Side-chain substitutions in a minibinder against an ABM domain protein

The surface covered by the binder was mostly a face of β-strands, where leucine, valine and phenylalanine side chains lay among polar residues and exposed backbone. It belonged to an ABM domain-containing protein from Spirosomataceae, of which the sequence here may be a single domain.

Target sequence: MQKILALVHLKGSSLQHYDNFAKEQINAAKHLLSERLHHFVSIGEDEILIADVWKSAEVFSKYVDILMPLALQNGFTPKAEINNLNQEVS

Starting minibinder, 82 residues: MSEEKREKLNKILKLAWKILAEIPGMSIDIENAHLPEFLKDEKEILKYLRDFIDFLFEIGGENEKLREKIEKLKKLLEEEEQ

A model of the two together, with the target as the first chain:
């Protein structure tokens, strides 16, 4: 399986609601969280930046299907970039 | 945890995100990284930073220049774990 880094930009009307969104996504997607290998969050002035490492792009896609409606309900407009975690030798 | 120590850990976080952005193939722009306000417990923050640094070694540790930066960051974190 090819691990991926999902870099998610959460822009929205209220960054103060991130804690509620975070709790909701844990409850809704807890069956997938064992497949999330790393979870790094930075809270900035204008956006929240999340770097998640998933076991595969397929698992991330399932997570997004659950996550997208919850993000919209909480006023976030998520954008994701997917990076393959290549073990390229230079 | 003192405000001074949180600020030092916040600097370590900013460096970790900057190194991530320097890894080849990463198309990201990270300028204003801050520890999330919900991370207030020192043990949790230290574990978070350790996990981040371990990840940086995994994806960038074969690059000599990046490895040197990650090693320096690891030493900074170890000083805060003392």
């Amino acid at each position: 399986m090819q691990k991926i880094l999902a870099l998610v930009h959460l822009k929205g009307s209220s960054l103060q609601h991130y804690d509620n969104f975070a709790k909701e996504q844990i409850n809704a997607a807890k069956h997938l969280l064992s497949e999330r290998l790393h979870h790094f969050v930075s809270i900035g002035e204008d956006e929240i930046l999340i770097a998640d490492v998933w076991k595969s792009a397929e698992v991330f896609s399932k997570y997004v299907d659950i996550l997208m409606p919850l993000a919209l309900q909480n006023g976030f407009t998520p954008k994701a970039e997917i990076n393959n975690l290549n073990q390229e030798v230079s | 945890m003192s405000e001074e120590k949180r600020e030092k850990l916040n600097k370590i976080l900013k460096l970790a995100w900057k190194i991530l952005a320097e890894i080849p193939g990463m198309s990201i722009d990270i300028e204003n990284a801050h520890l999330p306000e919900f991370l207030k417990d020192e043990k949790e923050i230290l574990k978070y930073l350790r996990d981040f640094i371990d990840f940086l070694f995994e994806i960038g540790g074969e690059n000599e220049k990046l490895r040197e930066k990650i090693e320096k960051l690891k030493k900074l974190l170890e000083e805060e774990e003392q």

All structures and outcomes described here were predicted by computer, and none was measured in an experiment.

In the starting model, binder helix 1 placed W17 against the target's strands, the following loop ran from target L5 and N83 across to I43, and helix 2 gathered Y48, F52 and F55 around target F40. Each mutant was made from the best design so far, the incumbent, and compared with it.

E58I was predicted to bind more weakly than the starting design and was dropped. In binder helix 2, E58 had formed a salt bridge with target K3, which isoleucine cannot do. That loss was a plausible cause, although the mutant could not be placed reliably on the target.

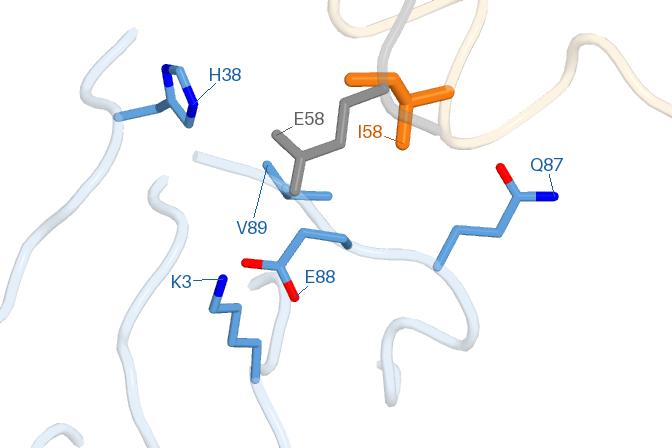
E58I near target K3 and H38, with the old side chain in gray, the new one in orange and target residues in blue. Only one of the repeated predictions is pictured each time, with dashes for its possible hydrogen bonds; the text counts only contacts that most of the models share.

N32H/F38N was expected to reduce affinity and was not kept. In the binder loop, N32 had only grazed target S42, I43 and G44, whereas F38 had rested against target Y18, D19 and I43. Losing the ring may have mattered, but the new complex was uncertain and the two effects could not be separated.

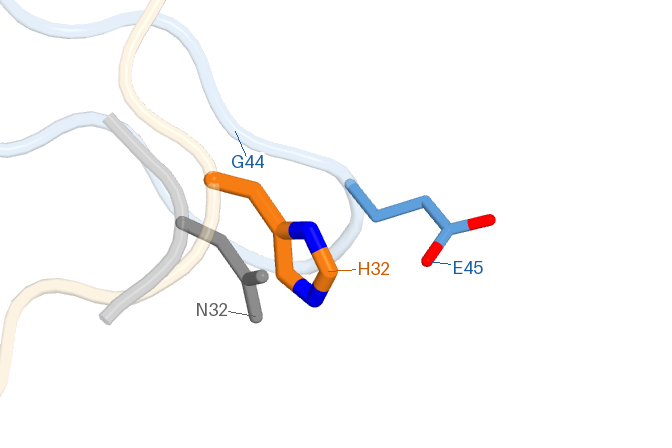
N32H beside target G44 and E45.

For W17A/E58A, predicted affinity was much lower, and no dependable pose emerged. Binder W17 had covered target F40, S42, L49 and A51, a largely nonpolar patch too broad for alanine. Because E58I had also removed the salt bridge at a smaller cost, the result suggested a need for bulk at position 17.

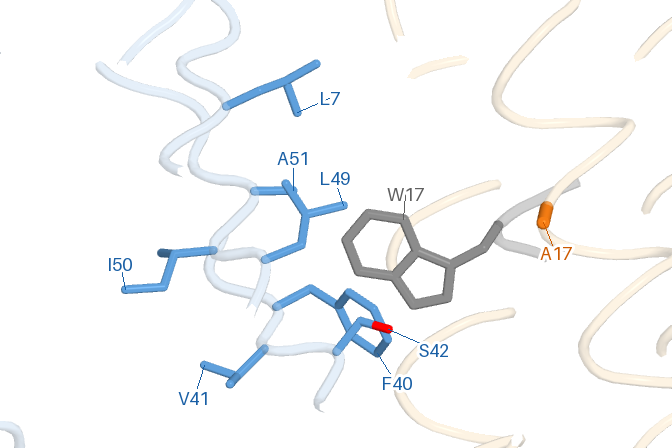
W17A with target F40, S42, L49 and A51.

M26H left predicted affinity about the same, so methionine stayed. This binder loop residue had touched target L5 and N83. Histidine instead lay against target L7, E81 and N83 and hydrogen-bonded to the latter two. The polar gains may have been offset by lost nonpolar packing, including that of binder F55 on target L85.

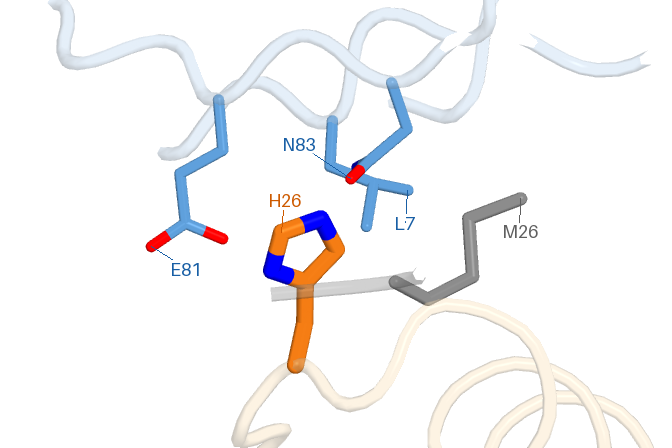
M26H near target L7, E81 and N83, with the old binder laid onto the new pose.

F55S/E62D was computed to be unfavorable and was discarded. F55, in binder helix 2, had spanned target H38, F40, V53 and L85, while binder loop residue E62 had no lasting contact. The mutant's placement was unresolved, but exchanging a broad ring for a small polar serine seemed the likelier cause.

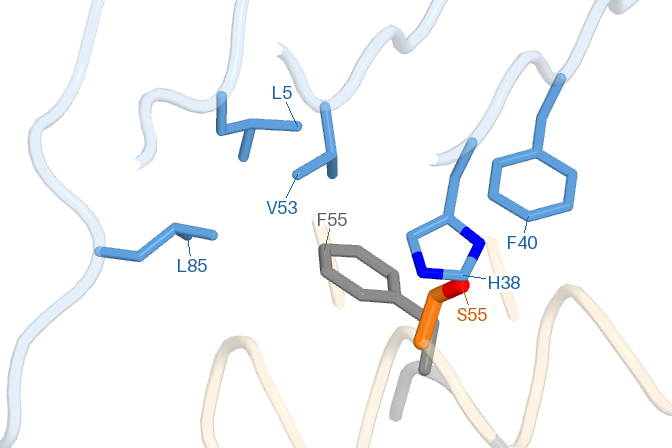
F55S among target H38, F40, V53 and L85.

L20Q was expected to be a much weaker binder, and the starting design remained the incumbent. L20, in binder helix 1, had only brushed target L5 and A51, and the mutant gave no trustworthy pose, so contacts did not explain the size of the loss. The leucine may have supported the binder's own hydrophobic packing.

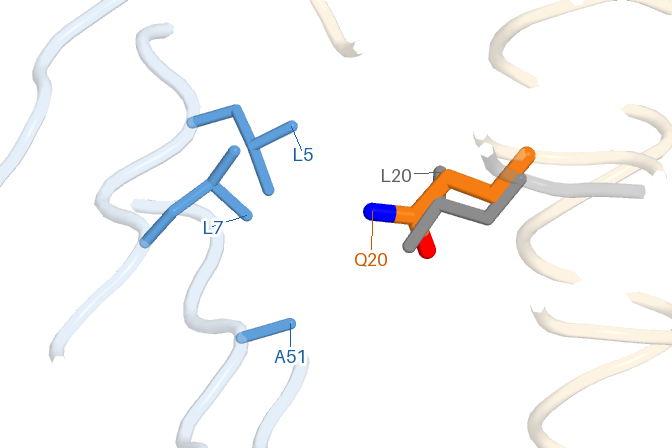
L20Q near target L5, L7 and A51.

P24T/M26F was predicted to bind much more tightly and became the incumbent. In binder helix 1, T24 reached target N83, where proline had made no steady contact. F26 kept methionine's contacts with target L5 and N83 and added L7, E81 and I82, while the backbone of binder S27 gained a hydrogen bond to target E81. A flat ring plausibly suited this stretch of sheet, though removing proline may also have helped the loop settle.

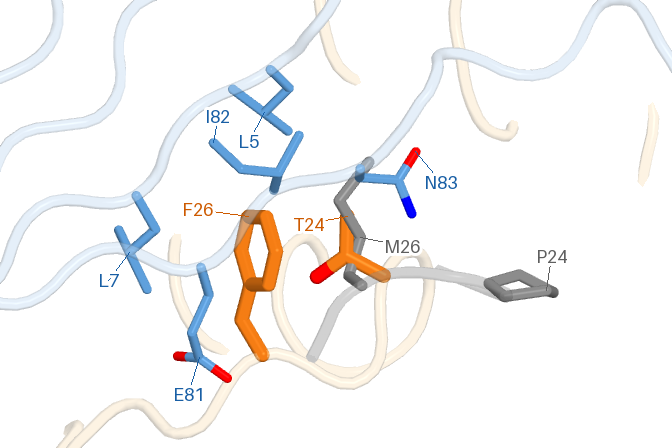
M26F and P24T near target L5, L7, E81, I82 and N83, with the old binder laid onto the new pose.

F26D/I59L was expected to reduce affinity sharply and was rejected. Of the ring's packing partners, aspartate retained only target L7, and it brought a negative charge close to target E81. Binder S27 also lost its backbone hydrogen bonds to target H9 and E81. Since L59 in binder helix 2 still touched target L85, the aspartate was the more probable culprit.

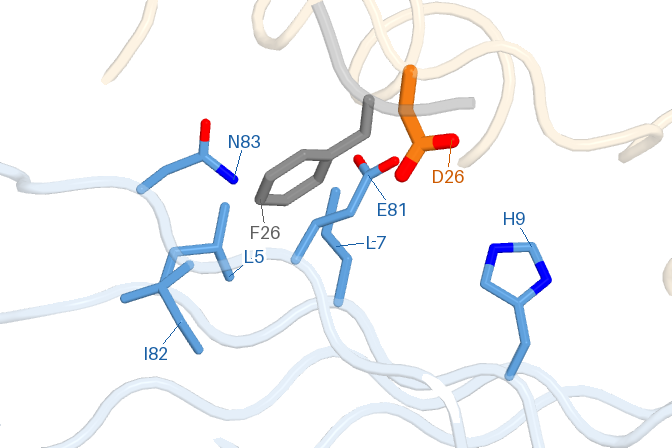
F26D with target L7, H9 and E81.

With P36I/F38M, predicted affinity was essentially unchanged, and the incumbent stood. In the binder loop, I36 kept proline's contacts with target V41 and I43 and added S42. M38 only skimmed target Y18 and D19, where phenylalanine had lain against Y18, V41 and I43. Either both positions were tolerant or a gain balanced a loss.

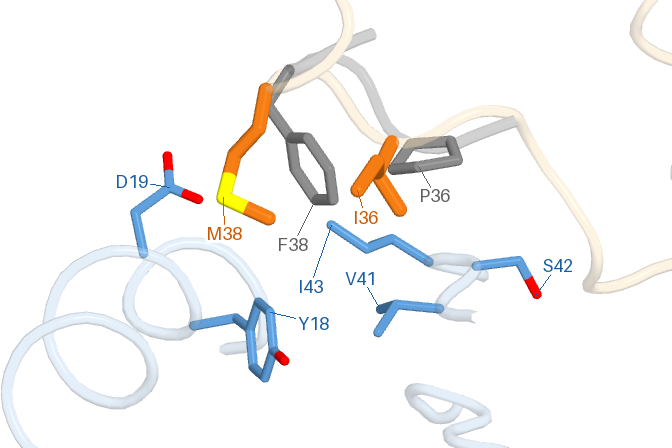
F38M and P36I near target Y18, D19, V41, S42 and I43.

W17F/A33Q was expected to enhance affinity, and both substitutions were carried forward. Binder F17 sat against target F40, V41 and S42, giving up tryptophan's contacts with L7, L49 and A51 and its hydrogen bond to S42. In the binder loop, A33 had scarcely reached target S42. Glutamine hydrogen-bonded to both the side chain and backbone of that serine and also lay against target I43 and L49. It may have taken over tryptophan's polar role, but neither substitution was tested alone.

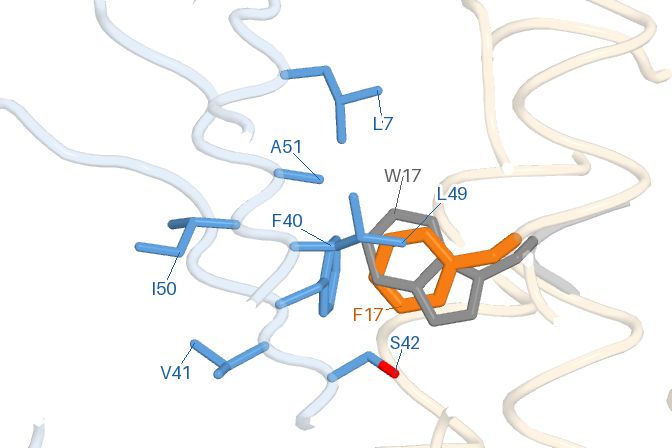
W17F among target L7, F40, V41, S42, L49 and A51.

F17E was predicted to bind more weakly, so phenylalanine stayed. Glutamate made a hydrogen bond to target S42 but lost the ring's packing on target F40, V41 and S42. A polar bond apparently could not repay the cost of putting a charge on this largely nonpolar patch.

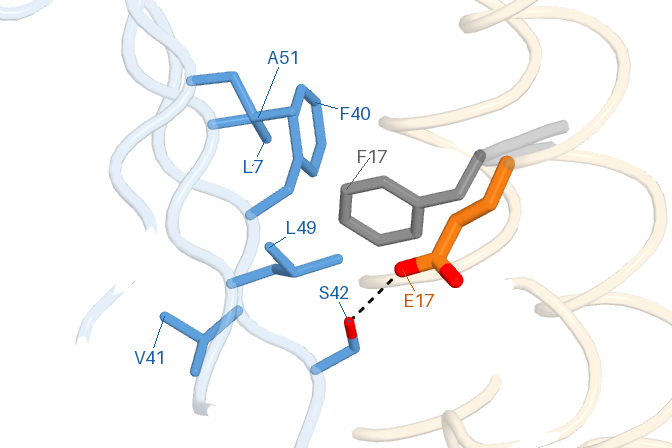
F17E facing target F40, V41 and S42.

Q33F/H34E was computed to be strongly unfavorable and was set aside. Binder F33 touched target S42, I43, G44, E47 and L49 but could not supply glutamine's hydrogen bonds. Its loop neighbor E34 kept the backbone bond to target I43 and added one to S42, while losing histidine's packing on I43. The likeliest reading was that this site favored a polar partner at binder position 33 over a larger contact area.

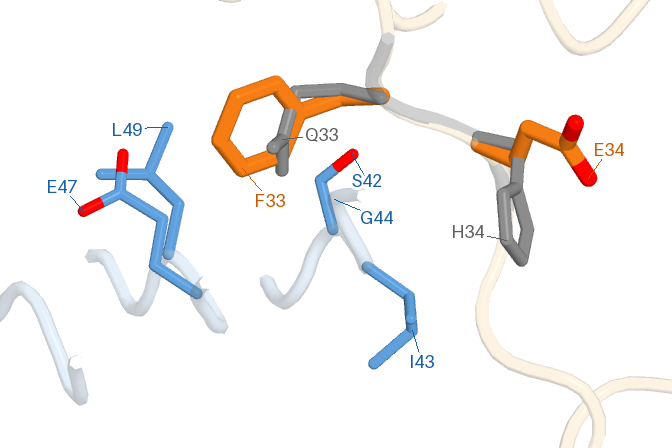
Q33F and H34E along target S42, I43, G44, E47 and L49.

Predicted affinity was lower for F26L/I59V, which was not retained. Binder L26 reached target L7 and E81 but no longer L5, I82 or N83, and binder F55 lost contact with target L5. V59 touched target L85 more fully than isoleucine had, which pointed to the missing ring as the cause.

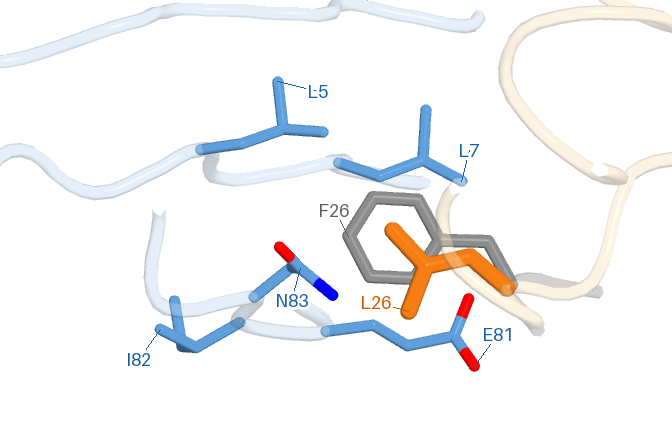
F26L with target L5, L7, E81, I82 and N83.

F17W/F26M, which restored two starting residues, was expected to be a weaker binder, and both phenylalanines stayed. Tryptophan regained its hydrogen bond to target S42 as binder Q33 lost its bond to that residue's backbone, suggesting competition. Methionine touched the same target residues as F26, although binder F55 again lost target L5. Either substitution could have been responsible.

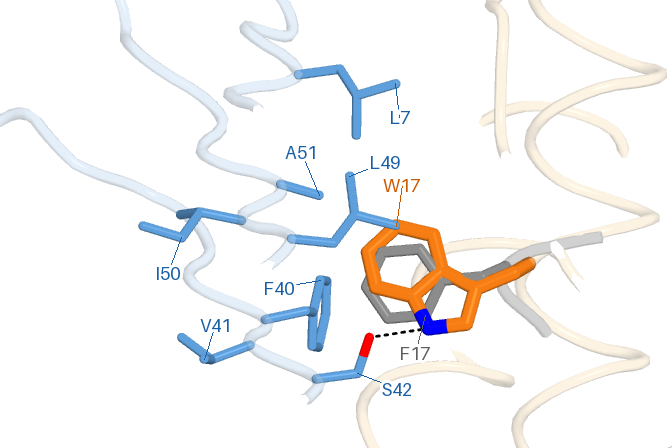
F17W near target L7, S42, L49 and A51.

F52I/F55V was expected to reduce affinity greatly and was rejected. In binder helix 2, I52 still rested on target F40, and V55 kept target H38, F40 and V53 but no longer reached L5 or L85. Smaller, β-branched side chains probably covered this nonpolar patch less well and may also have strained the helix, though the share of each substitution was unknown.

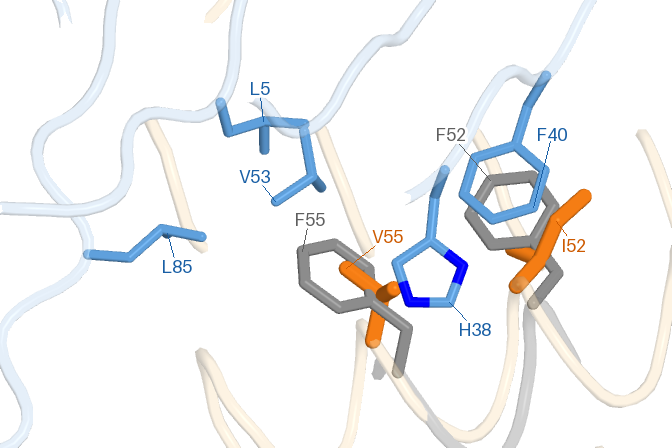
F55V and F52I near target L5, H38, F40, V53 and L85.

F26M/L76E was predicted to bind more weakly and was dropped. Methionine again kept the ring's partners, but packing was lost between binder F55 and target L5, and between binder Q33 and target S42. Position 76, in binder helix 3, made no steady target contact in either form. A flexible chain may have filled the site less well than a ring, though L76E could also have disturbed the binder's fold.

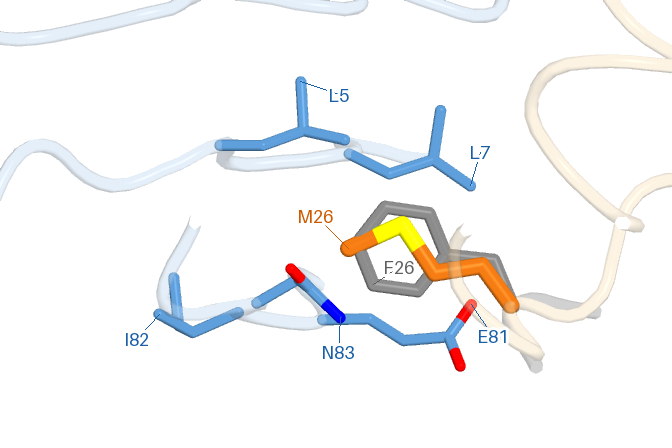
F26M against target L5, L7, E81, I82 and N83.

N32D was computed to be about neutral and was not adopted. Aspartate in the binder loop kept asparagine's contact with target E45 and added a hydrogen bond to its backbone. It also sat near the negative charges of target E45 and D46, which may have canceled the benefit.

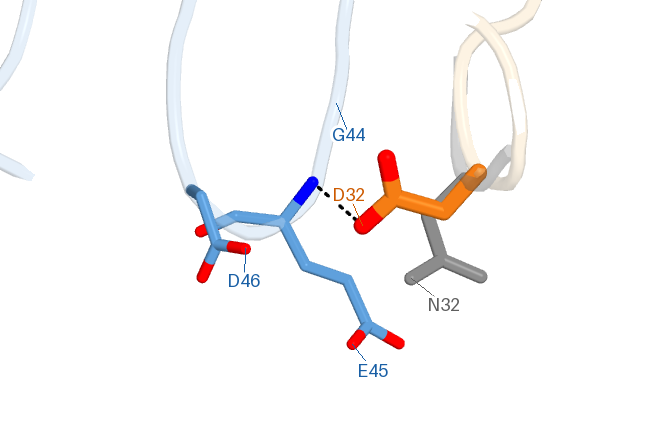
N32D beside target G44, E45 and D46.

Predicted affinity was higher for L13Q, which became the incumbent. Leucine in binder helix 1 had pressed against target S42, whereas glutamine only grazed V41 and S42. The gains appeared elsewhere: binder Q33 hydrogen-bonded to the backbone of target E47, and binder D51 bonded to target H38 and rested on F40. The benefit therefore seemed indirect, perhaps arising from a small shift in how the binder sat.

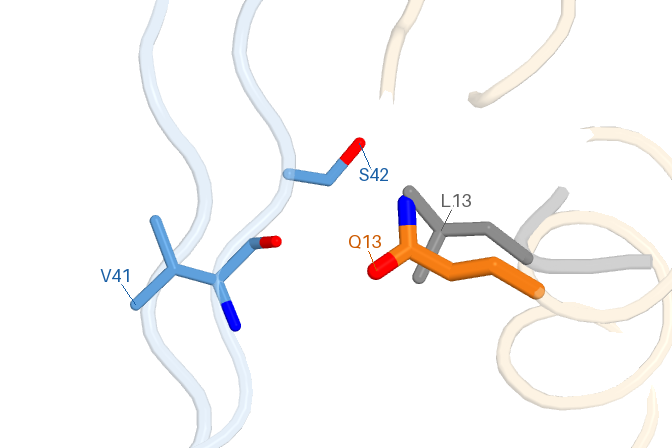
L13Q next to target V41 and S42.

S27D/H34E was predicted to bind about as tightly as the incumbent, which stayed. Both binder loop positions kept their backbone hydrogen bonds, 27 to target H9 and E81 and 34 to target I43, which probably explained the tolerance. The result also suggested that Q33F had caused most of the loss in Q33F/H34E.

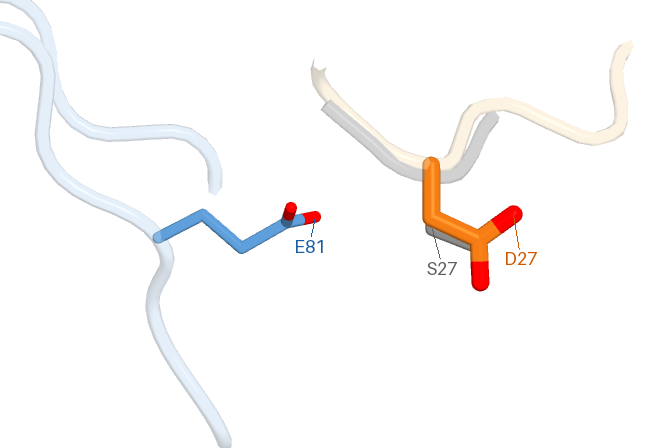
S27D beside target E81.

The best design overall carried L13Q/W17F/P24T/M26F/A33Q. It had a confidently modeled interface and was predicted to bind much more tightly than the starting design.

Final sequence: MSEEKREKLNKIQKLAFKILAEITGFSIDIENQHLPEFLKDEKEILKYLRDFIDFLFEIGGENEKLREKIEKLKKLLEEEEQ

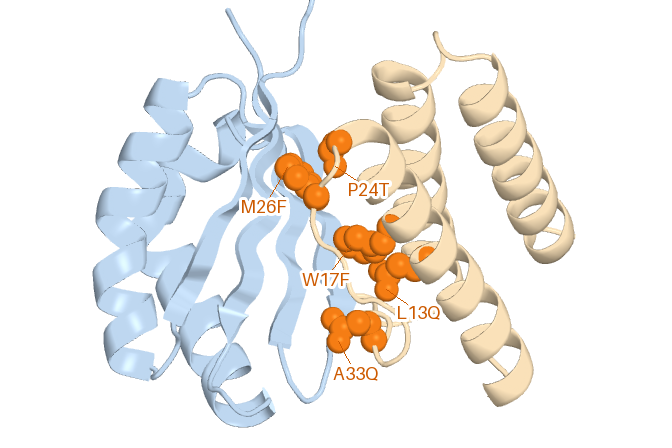
The whole final complex, with the target in pale blue, the binder in pale orange and the side chains that differ from the start as orange spheres.

Against this target, the predictions favored aromatic rings over the nonpolar parts of the sheet: binder F26 on target L5, L7 and E81 to N83, and binder F17, Y48, F52 and F55 around target F40. They also favored polar partners nearby, with binder Q33 bonding to the target backbone around S42 and binder E58 pairing with target K3. Glutamine was preferred to leucine at binder position 13, and T24 came with the gain from F26, while positions 27 and 34 bonded through their backbones and tolerated acidic side chains. The changes to avoid, judging from mutants that often carried two substitutions, were negative charge at binder positions 17 and 26, smaller side chains in place of the central phenylalanines, a nonpolar ring at 33, glutamine at 20 and loss of the salt bridge at 58.